Q: The surface in question is a patch of helix and loop, mostly near the C-terminus of gp6, the head completion protein of phage HK97. The binder is a nanobody.

Target sequence: MAIDVLDVISLSLFKQQIEFEEDDRDELITLYAQAAFDYCMRWCDEPAWKVAADIPAAVKGAVLLVFADMFEHRTAQSEVQLYENAAAERMMFIHRNWRGKAESEEGS

Starting nanobody: QLQLVESGGGLVQAGGSLRLSCTASGSIYFAGWFRQGPGKEREFVAVINMSSGNTYYVDSVKGRFTISRDNAKNTLYLQMNSLKSEDTAVYYCAAEILSNLNTRYWGKGTRVTVSS

The two are predicted to dock like this:
Amino acid sequence: MAIDVLDVISLSLFKQQIEFEEDDRDELITLYAQAAFDYCMRWCDEPAWKVAADIPAAVKGAVLLVFADMFEHRTAQSEVQLYENAAAERMMFIHRNWRGKAESEEGS
Amino acid sequence: QLQLVESGGGLVQAGGSLRLSCTASGSIYFAGWFRQGPGKEREFVAVINMSSGNTYYVDSVKGRFTISRDNAKNTLYLQMNSLKSEDTAVYYCAAEILSNLNTRYWGKGTRVTVSS
Repeated sequence: MAIDVLDVISLSLFKQQIEFEEDDRDELITLYAQAAFDYCMRWCDEPAWKVAADIPAAVKGAVLLVFADMFEHRTAQSEVQLYENAAAERMMFIHRNWRGKAESEEGS
Repeated sequence: QLQLVESGGGLVQAGGSLRLSCTASGSIYFAGWFRQGPGKEREFVAVINMSSGNTYYVDSVKGRFTISRDNAKNTLYLQMNSLKSEDTAVYYCAAEILSNLNTRYWGKGTRVTVSS
């Protein structure tokens, strides 16, 4: 079951992050918010996070930072590069599942 | 295909020190050390961001082990001080590359034995 980004961070807060007051881009903002959230969830790779309340506050802050970067770089031509955000990474680093998938290693 | 080659393992007395090295065949972004003791599952030891230098350690090695890097050589190190018999394990180097952080590459491991 996927966690809904708007259960974790309100749309209002995403809009405050990019200093946008209008309601005419809510669908677009939600799309980038979901993309930023999905990126951070893949980055942390933590199976213990099953509901919105499980997600650490620092990781929520990282989602907002990644969201702002993605929103700024929303042209199709720039989407192949992995986002590098030192502040977001710092906020997520200790919460990332570094234990890995030791049992699931298969040969190529 | 990224290849990782560990070195530096061996036999050492409790309280002693040992330095592990791992050299990658190409550029790496996250790199770290895992270990597997006799009859145990592989466990996380330490990780470093090769670009920023940020590090993270499992609690049992904090203050005793230091992970570091040399980007010119695509190499990471694990300085292990105040070694205990509980540190006896095969130590594995692991790394992830910037173009795909969902794939983790593994070395073959280097054995560390701590005698009392």

How should I read what follows?

A: Every structure and binding effect here is a computed prediction, and none is an experimental finding. Residues are numbered sequentially along each chain, without an antibody scheme. Each mutant is made from, and compared with, the best design so far, called the working design.

Q: The first mutant puts F30W in the binder's CDR1 loop and E96W, L98I and R104Y in CDR3. Is that a gain, a loss or neutral for binding?

A: The starting design has no reliable placement on gp6, so the old residues have no assignable contacts. The prediction is neutral, with both designs equally poor. Larger aromatic rings offer more surface to bury, but no clear interface emerges, and the changes are dropped.

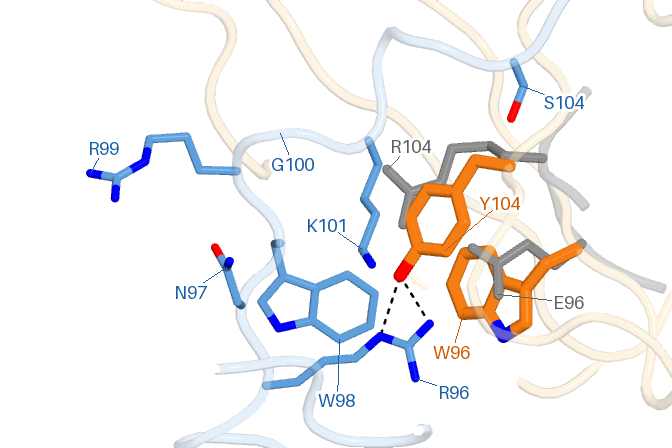
R104Y and E96W near target Arg96, Trp98 and Lys101, with old side chains gray, new ones orange and target residues blue. In every panel, a dashed line is a polar contact in that particular model; the text follows the consensus of the predictions, so the two can differ.

Q: Do S51D in CDR2, with L101P and T103L in CDR3, leave binding as it is?

A: Yes, predicted binding is essentially untouched and still poor. An added negative charge, a rigid proline and a greasier side chain do not settle the nanobody on the target, so the starting sequence stays.

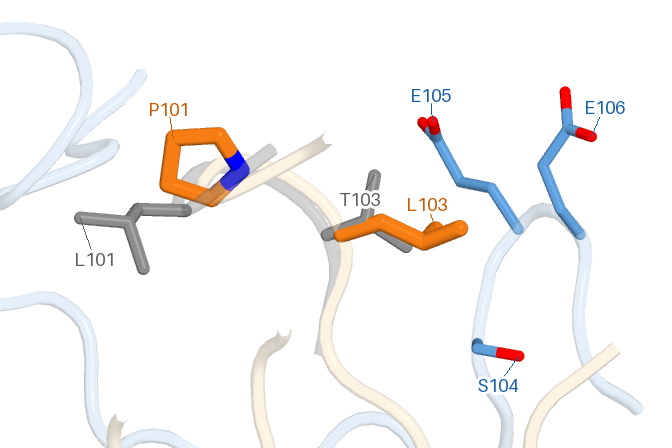
T103L and L101P near target Ser104, Glu105 and Glu106, with the old binder laid onto the new pose.

Q: Is S51D alone predicted to strengthen or weaken binding?

A: Neither; predicted binding stays about the same. Trading a hydroxyl for a carboxylate makes a salt bridge possible, but the placement is too uncertain to identify a partner. This mutant is set aside.

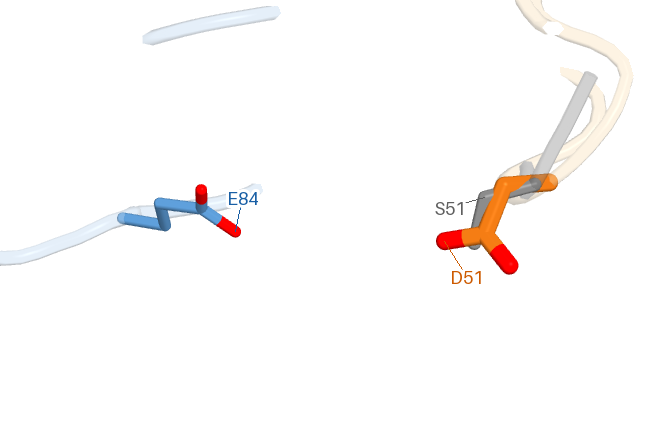
S51D shown with target Glu84.

Q: Does S51R, combined with E96S, L101P and R104D, reduce affinity?

A: No, predicted affinity seems steady at the same poor level. CDR2 gains a positive charge, while CDR3 loses one and has its acid relocated. No dependable binding mode results, and the working design is unchanged.

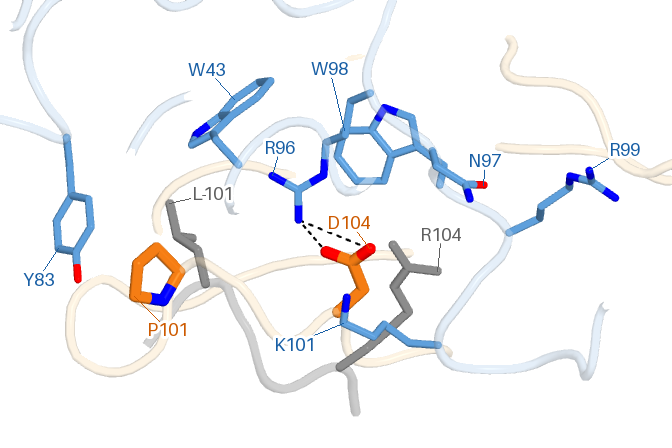
R104D and L101P with target Trp43, Arg96, Trp98 and Lys101.

Q: Take I97T, T103P and R104K, all in CDR3. Does this mutant retain, exceed or fall short of the working design's binding?

A: It retains the same poor predicted binding. The loop loses a hydrophobic side chain, gains a backbone constraint and keeps its charge, yet its position against gp6 remains unresolved. None of this is kept.

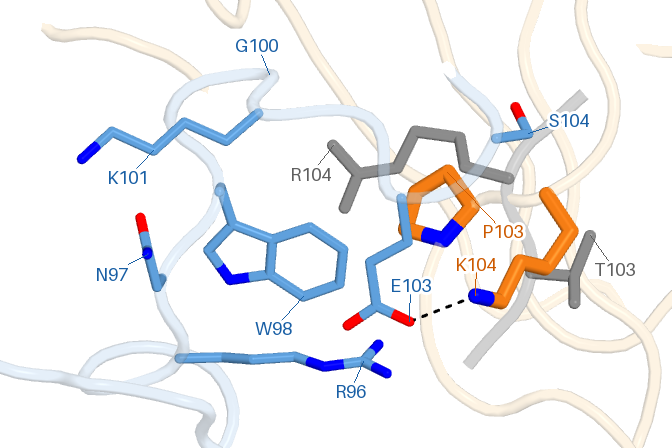
R104K and T103P near target Arg96, Trp98 and Lys101.

Q: Is L101P by itself an improvement or a regression?

A: Neither; it is predicted to perform on par with the start. Proline limits the shapes a loop can take, but that alone is apparently too little to define an interface.

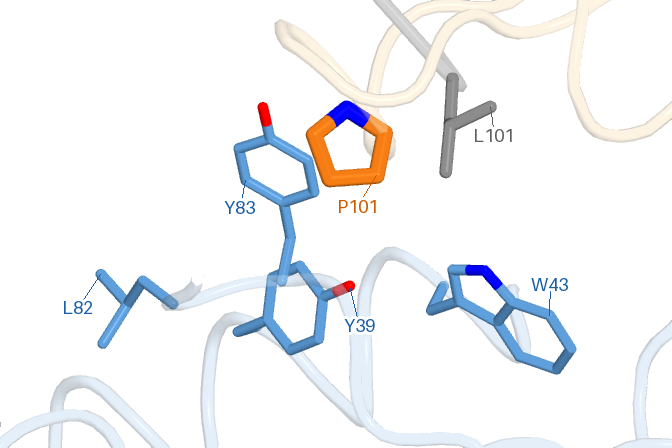
L101P with target Tyr39, Trp43, Leu82 and Tyr83.

Q: How would you label N54W and Y56V, in and just after CDR2, together with R104N: gain, loss or neutral?

A: Neutral, as modelled. Moving aromatic bulk from binder position 56 to 54 and removing a CDR3 charge gives another poor design with no trustworthy contacts. The start remains the working design.

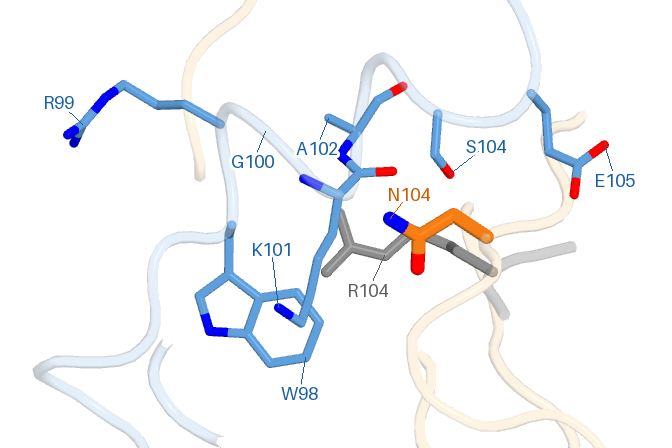
R104N near target Trp98, Arg99 and Lys101.

Q: Do F30R, Y56F and L101F leave binding where it stands?

A: Yes, it is expected to stay just as poor. CDR1 swaps a ring for a charge, binder position 56 loses its hydroxyl and CDR3 gains a ring. The nanobody still finds no convincing fit, and the changes are discarded.

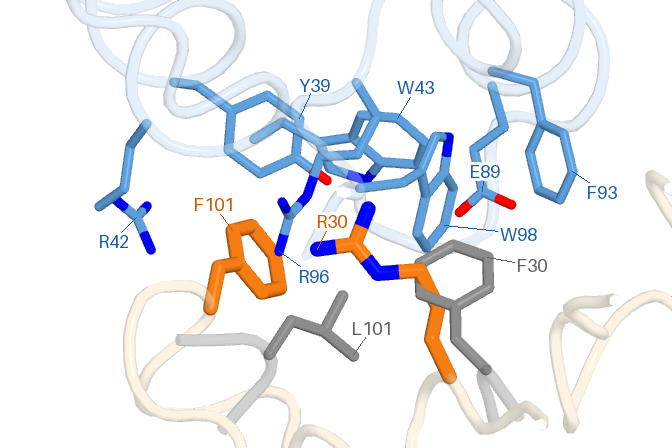
F30R and L101F with target Trp43, Glu89, Phe93 and Trp98.

Q: Should F30I, Y56W and R104N strengthen or weaken binding?

A: Neither; computed binding is again equally poor. This mutant shrinks one hydrophobic side chain, enlarges another and removes a charge. With its orientation in doubt, it says little about what those positions prefer, and it is not kept.

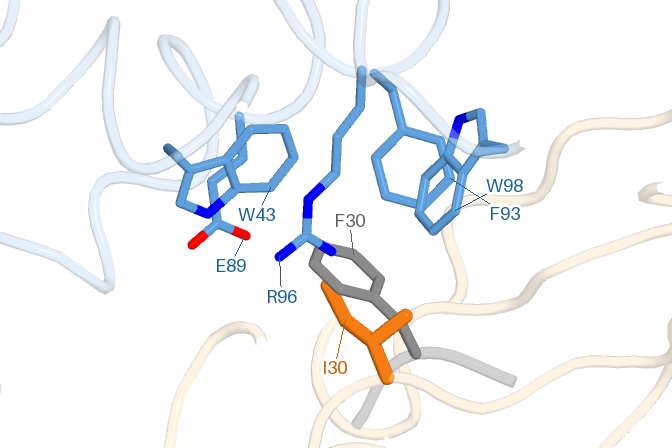
F30I with target Trp43, Phe93 and Trp98.

Q: Does combining S51D with S99G and L101P in CDR3 reduce affinity?

A: No, predicted affinity seems to increase, and this becomes the working design. There is now a definable interface, where the backbone of binder Pro101 hydrogen-bonds to target Arg96. Binder Asp51 and Gly99 make no consistent contact.

S51D and L101P do not help singly, or together alongside T103L. Glycine allows backbone angles that serine disfavors, so it may let CDR3 turn in a way that presents the proline. S99G is not tested alone, however, so the credit belongs to the combination.

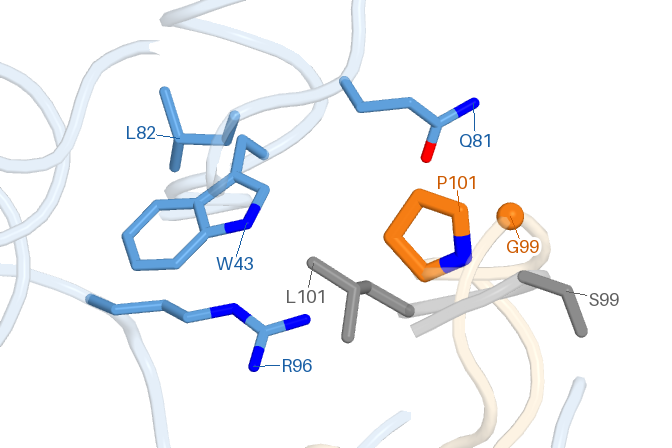
L101P and S99G near target Trp43, Gln81, Leu82 and Arg96.

Q: With I28T in CDR1, S52G in CDR2 and R104D, does binding match, exceed or fall short of the working design's?

A: Binder Ile28 and Ser52 have no regular partners. Binder Arg104 hydrogen-bonds to the backbone of target Trp98, but lies near the like charges of target Arg96 and Lys101. The mutant exceeds the working design in predicted binding, and all three changes carry forward.

Binder Asp104 rests against target Lys101 in a salt bridge, and hydrogen-bonds to target Ser104 and, backbone to backbone, Gly107. Binder Glu96 also pairs with that lysine. Binder Phe34 moves from target Trp98 and Arg99 to Lys101 and Ala102, while binder Tyr29 loses its packing against target Glu89. The new threonine and glycine make no lasting contact. Relief of charge repulsion is a plausible reason, though three changes arrive together.

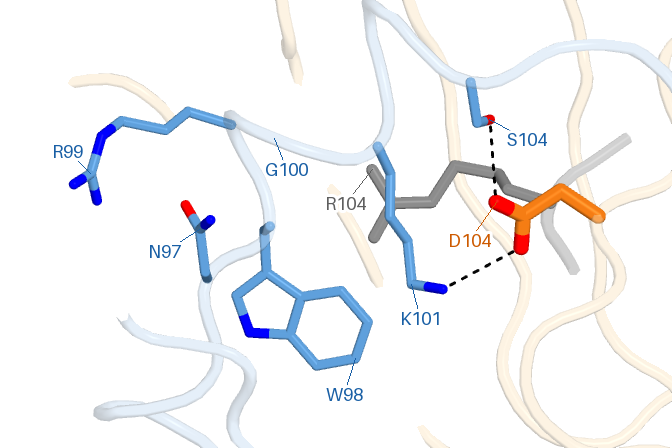
R104D with target Trp98, Lys101 and Ser104.

Q: Is reversing just that charge swap, D104R, an improvement or a regression?

A: It removes the aspartate's salt bridge to target Lys101 and its hydrogen bonds, yet the mutant is predicted to perform on par. The arginine regains the backbone of target Trp98 and lies against Lys101 despite their like charges. The nanobody shifts, with its Tyr29 leaving target Tyr83 for Glu84 and Glu89.

The salt bridge therefore looks dispensable, and I28T or S52G may contribute to the earlier gain, perhaps through loop shape. The working design keeps Asp104.

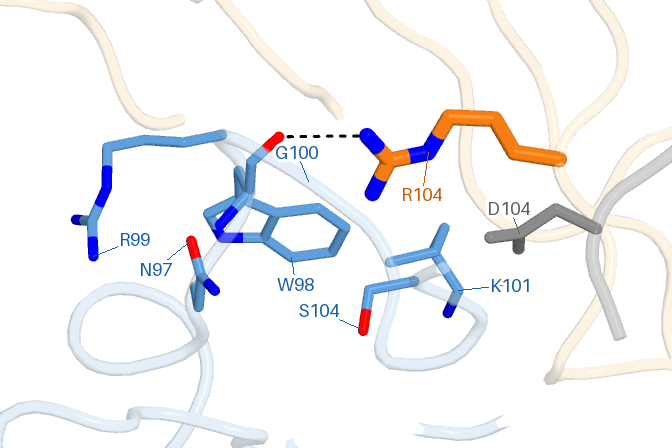
D104R with target Trp98, Lys101 and Ser104.

Q: A31M, M50W, E96S and T103L span all three loops. Gain, loss or neutral?

A: Beforehand, binder Ala31 has no stable contact and Met50 only grazes target Tyr83. Binder Glu96 forms salt bridges with target Arg96 and Lys101, and binder Thr103 rests on target Gly107. The prediction is a gain, and all four changes are kept.

The nanobody repositions. Its Leu103 lies against target Trp98 and its Trp50 brushes target Arg90, while its Met31 and Ser96 have no steady partners. Binder Pro101 now nestles against target Trp43 and Arg96, and binder Tyr29 moves from target Tyr83 to Glu89. Binder Phe30 and Phe34 lose their contacts with target Glu89 and Lys101, respectively. Nonpolar packing against the target's tryptophans may outweigh the lost salt bridges, but no single change is isolated.

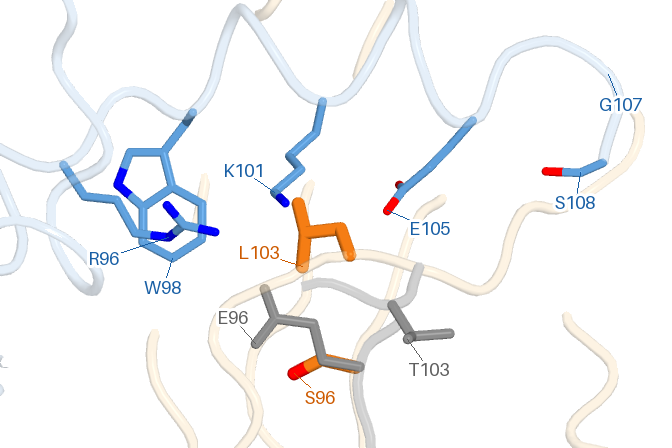
E96S and T103L near target Arg96, Trp98, Lys101 and Gly107.

Q: Do D51Q, N54V and Y56M, around CDR2, leave binding intact?

A: In the working design, binder Asp51 now forms a salt bridge with target Arg90. Binder Asn54 lies against target Arg90 and Phe93, and binder Tyr56 covers target Phe93, Ile94 and Trp98. Replacing them impairs predicted binding, so the mutant is dropped.

Binder Gln51 merely skims target Ala86, Val54 keeps the asparagine's partners, and Met56 reaches only target Ile94. Binder Tyr29 gains a hydrogen bond to the backbone of target Tyr83. The likely costs are the lost charge pair and the loss of a broad ring that meets neighboring aromatics, though their shares cannot be separated.

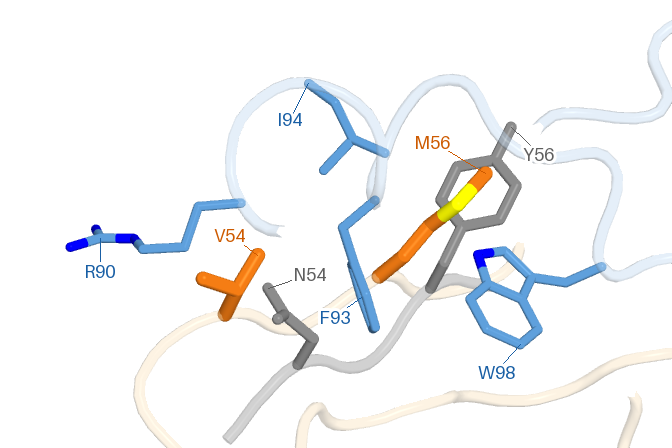
Y56M and N54V with target Arg90, Phe93, Ile94 and Trp98.

Q: Is N100S, in CDR3, predicted to strengthen or weaken binding?

A: Binder Asn100 has no persistent contact with gp6. The change is predicted to strengthen binding, and it joins the working design. Serine makes no such contact either, but binder Trp50 now sits more fully against target Arg90. A smaller residue between Gly99 and Pro101 might ease the binder's loop into place, but the contacts do not really explain the gain.

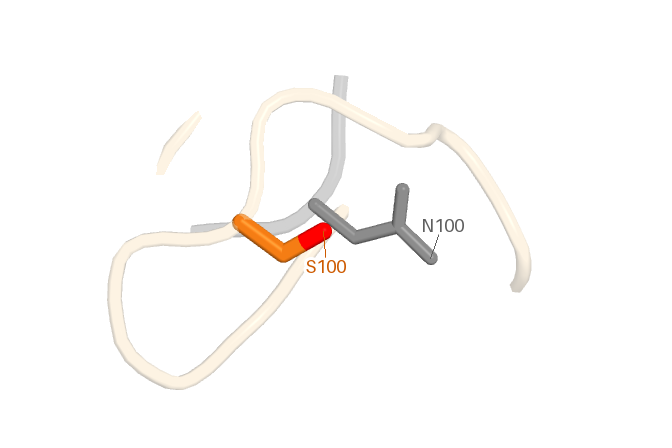
N100S, with no target residue close enough to be drawn.

Q: Does D51S, with I97T, L103P and D104K in CDR3, reduce affinity?

A: Binder Asp51 pairs with target Arg90 and binder Leu103 leans on target Trp98, while binder Ile97 and Asp104 have no steady partners at this stage. Yes, predicted affinity seems to fall sharply, and the changes are rejected.

The mutant can no longer be placed reliably, so it has no new contacts to read. Serine cannot replace the salt bridge, and proline may both lose the leucine's packing and distort the loop. Any of the four could contribute, though the tolerance of D104R in an earlier design makes the charge reversal a less obvious cause.

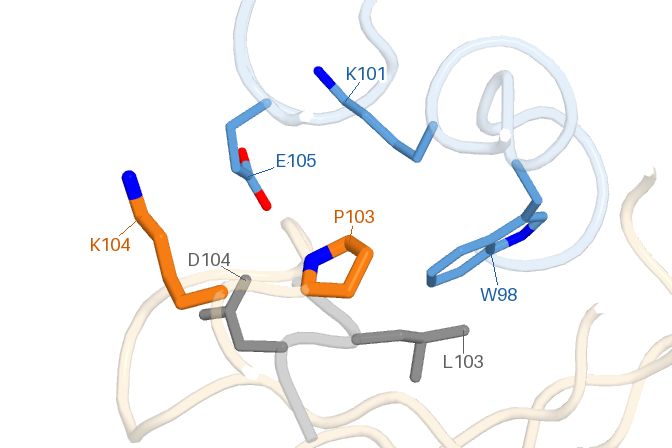
L103P and D104K near target Trp98, Lys101 and Glu105.

Q: Which design comes out best overall?

A: The one carrying I28T, A31M, M50W, S51D, S52G, E96S, S99G, N100S, L101P, T103L and R104D. Its predicted binding is far better than the start's, although confidence in its modelled interface is only moderate.

Final sequence: QLQLVESGGGLVQAGGSLRLSCTASGSTYFMGWFRQGPGKEREFVAVINWDGGNTYYVDSVKGRFTISRDNAKNTLYLQMNSLKSEDTAVYYCAASILGSPNLDYWGKGTRVTVSS

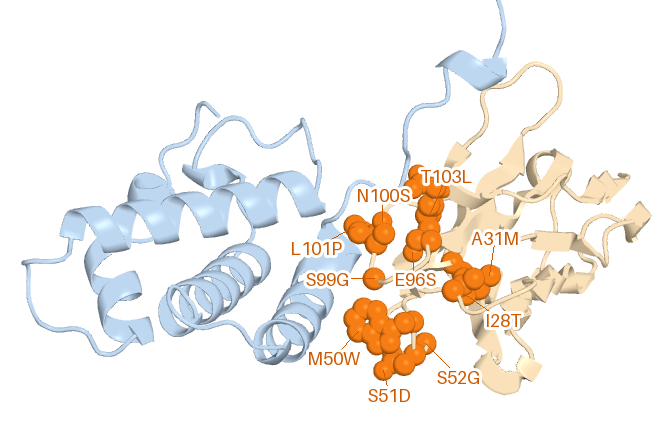
The whole final complex, with the target pale blue, the binder pale orange and side chains that differ from the start as orange spheres.

Q: What does this target want from a binder?

A: The predictions favor aromatic and aliphatic cover for target Trp43, Phe93, Ile94 and Trp98. Binder Phe30, Tyr56, Pro101 and Leu103 supply it, with the framework's Phe44 and Val47. Binder Asn49 and Asn54 also lie against target Phe93.

Around that core, they favor matched partners. Target Arg90 takes an acid at binder position 51 and a large ring at 50. Target Glu89 accepts a hydrogen bond from binder Tyr29, and target Arg96 hydrogen-bonds to binder Asn102 and the backbone of Pro101. Small residues at binder positions 99 and 100 accompany gains, possibly by shaping CDR3.

They disfavor giving up the acid at 51 together with either the ring at 56 or the leucine at 103, although that evidence comes from combined changes. Salt bridges to target Lys101 appear optional, and added aromatic bulk brings no predicted benefit in the mutants that lack a settled fit.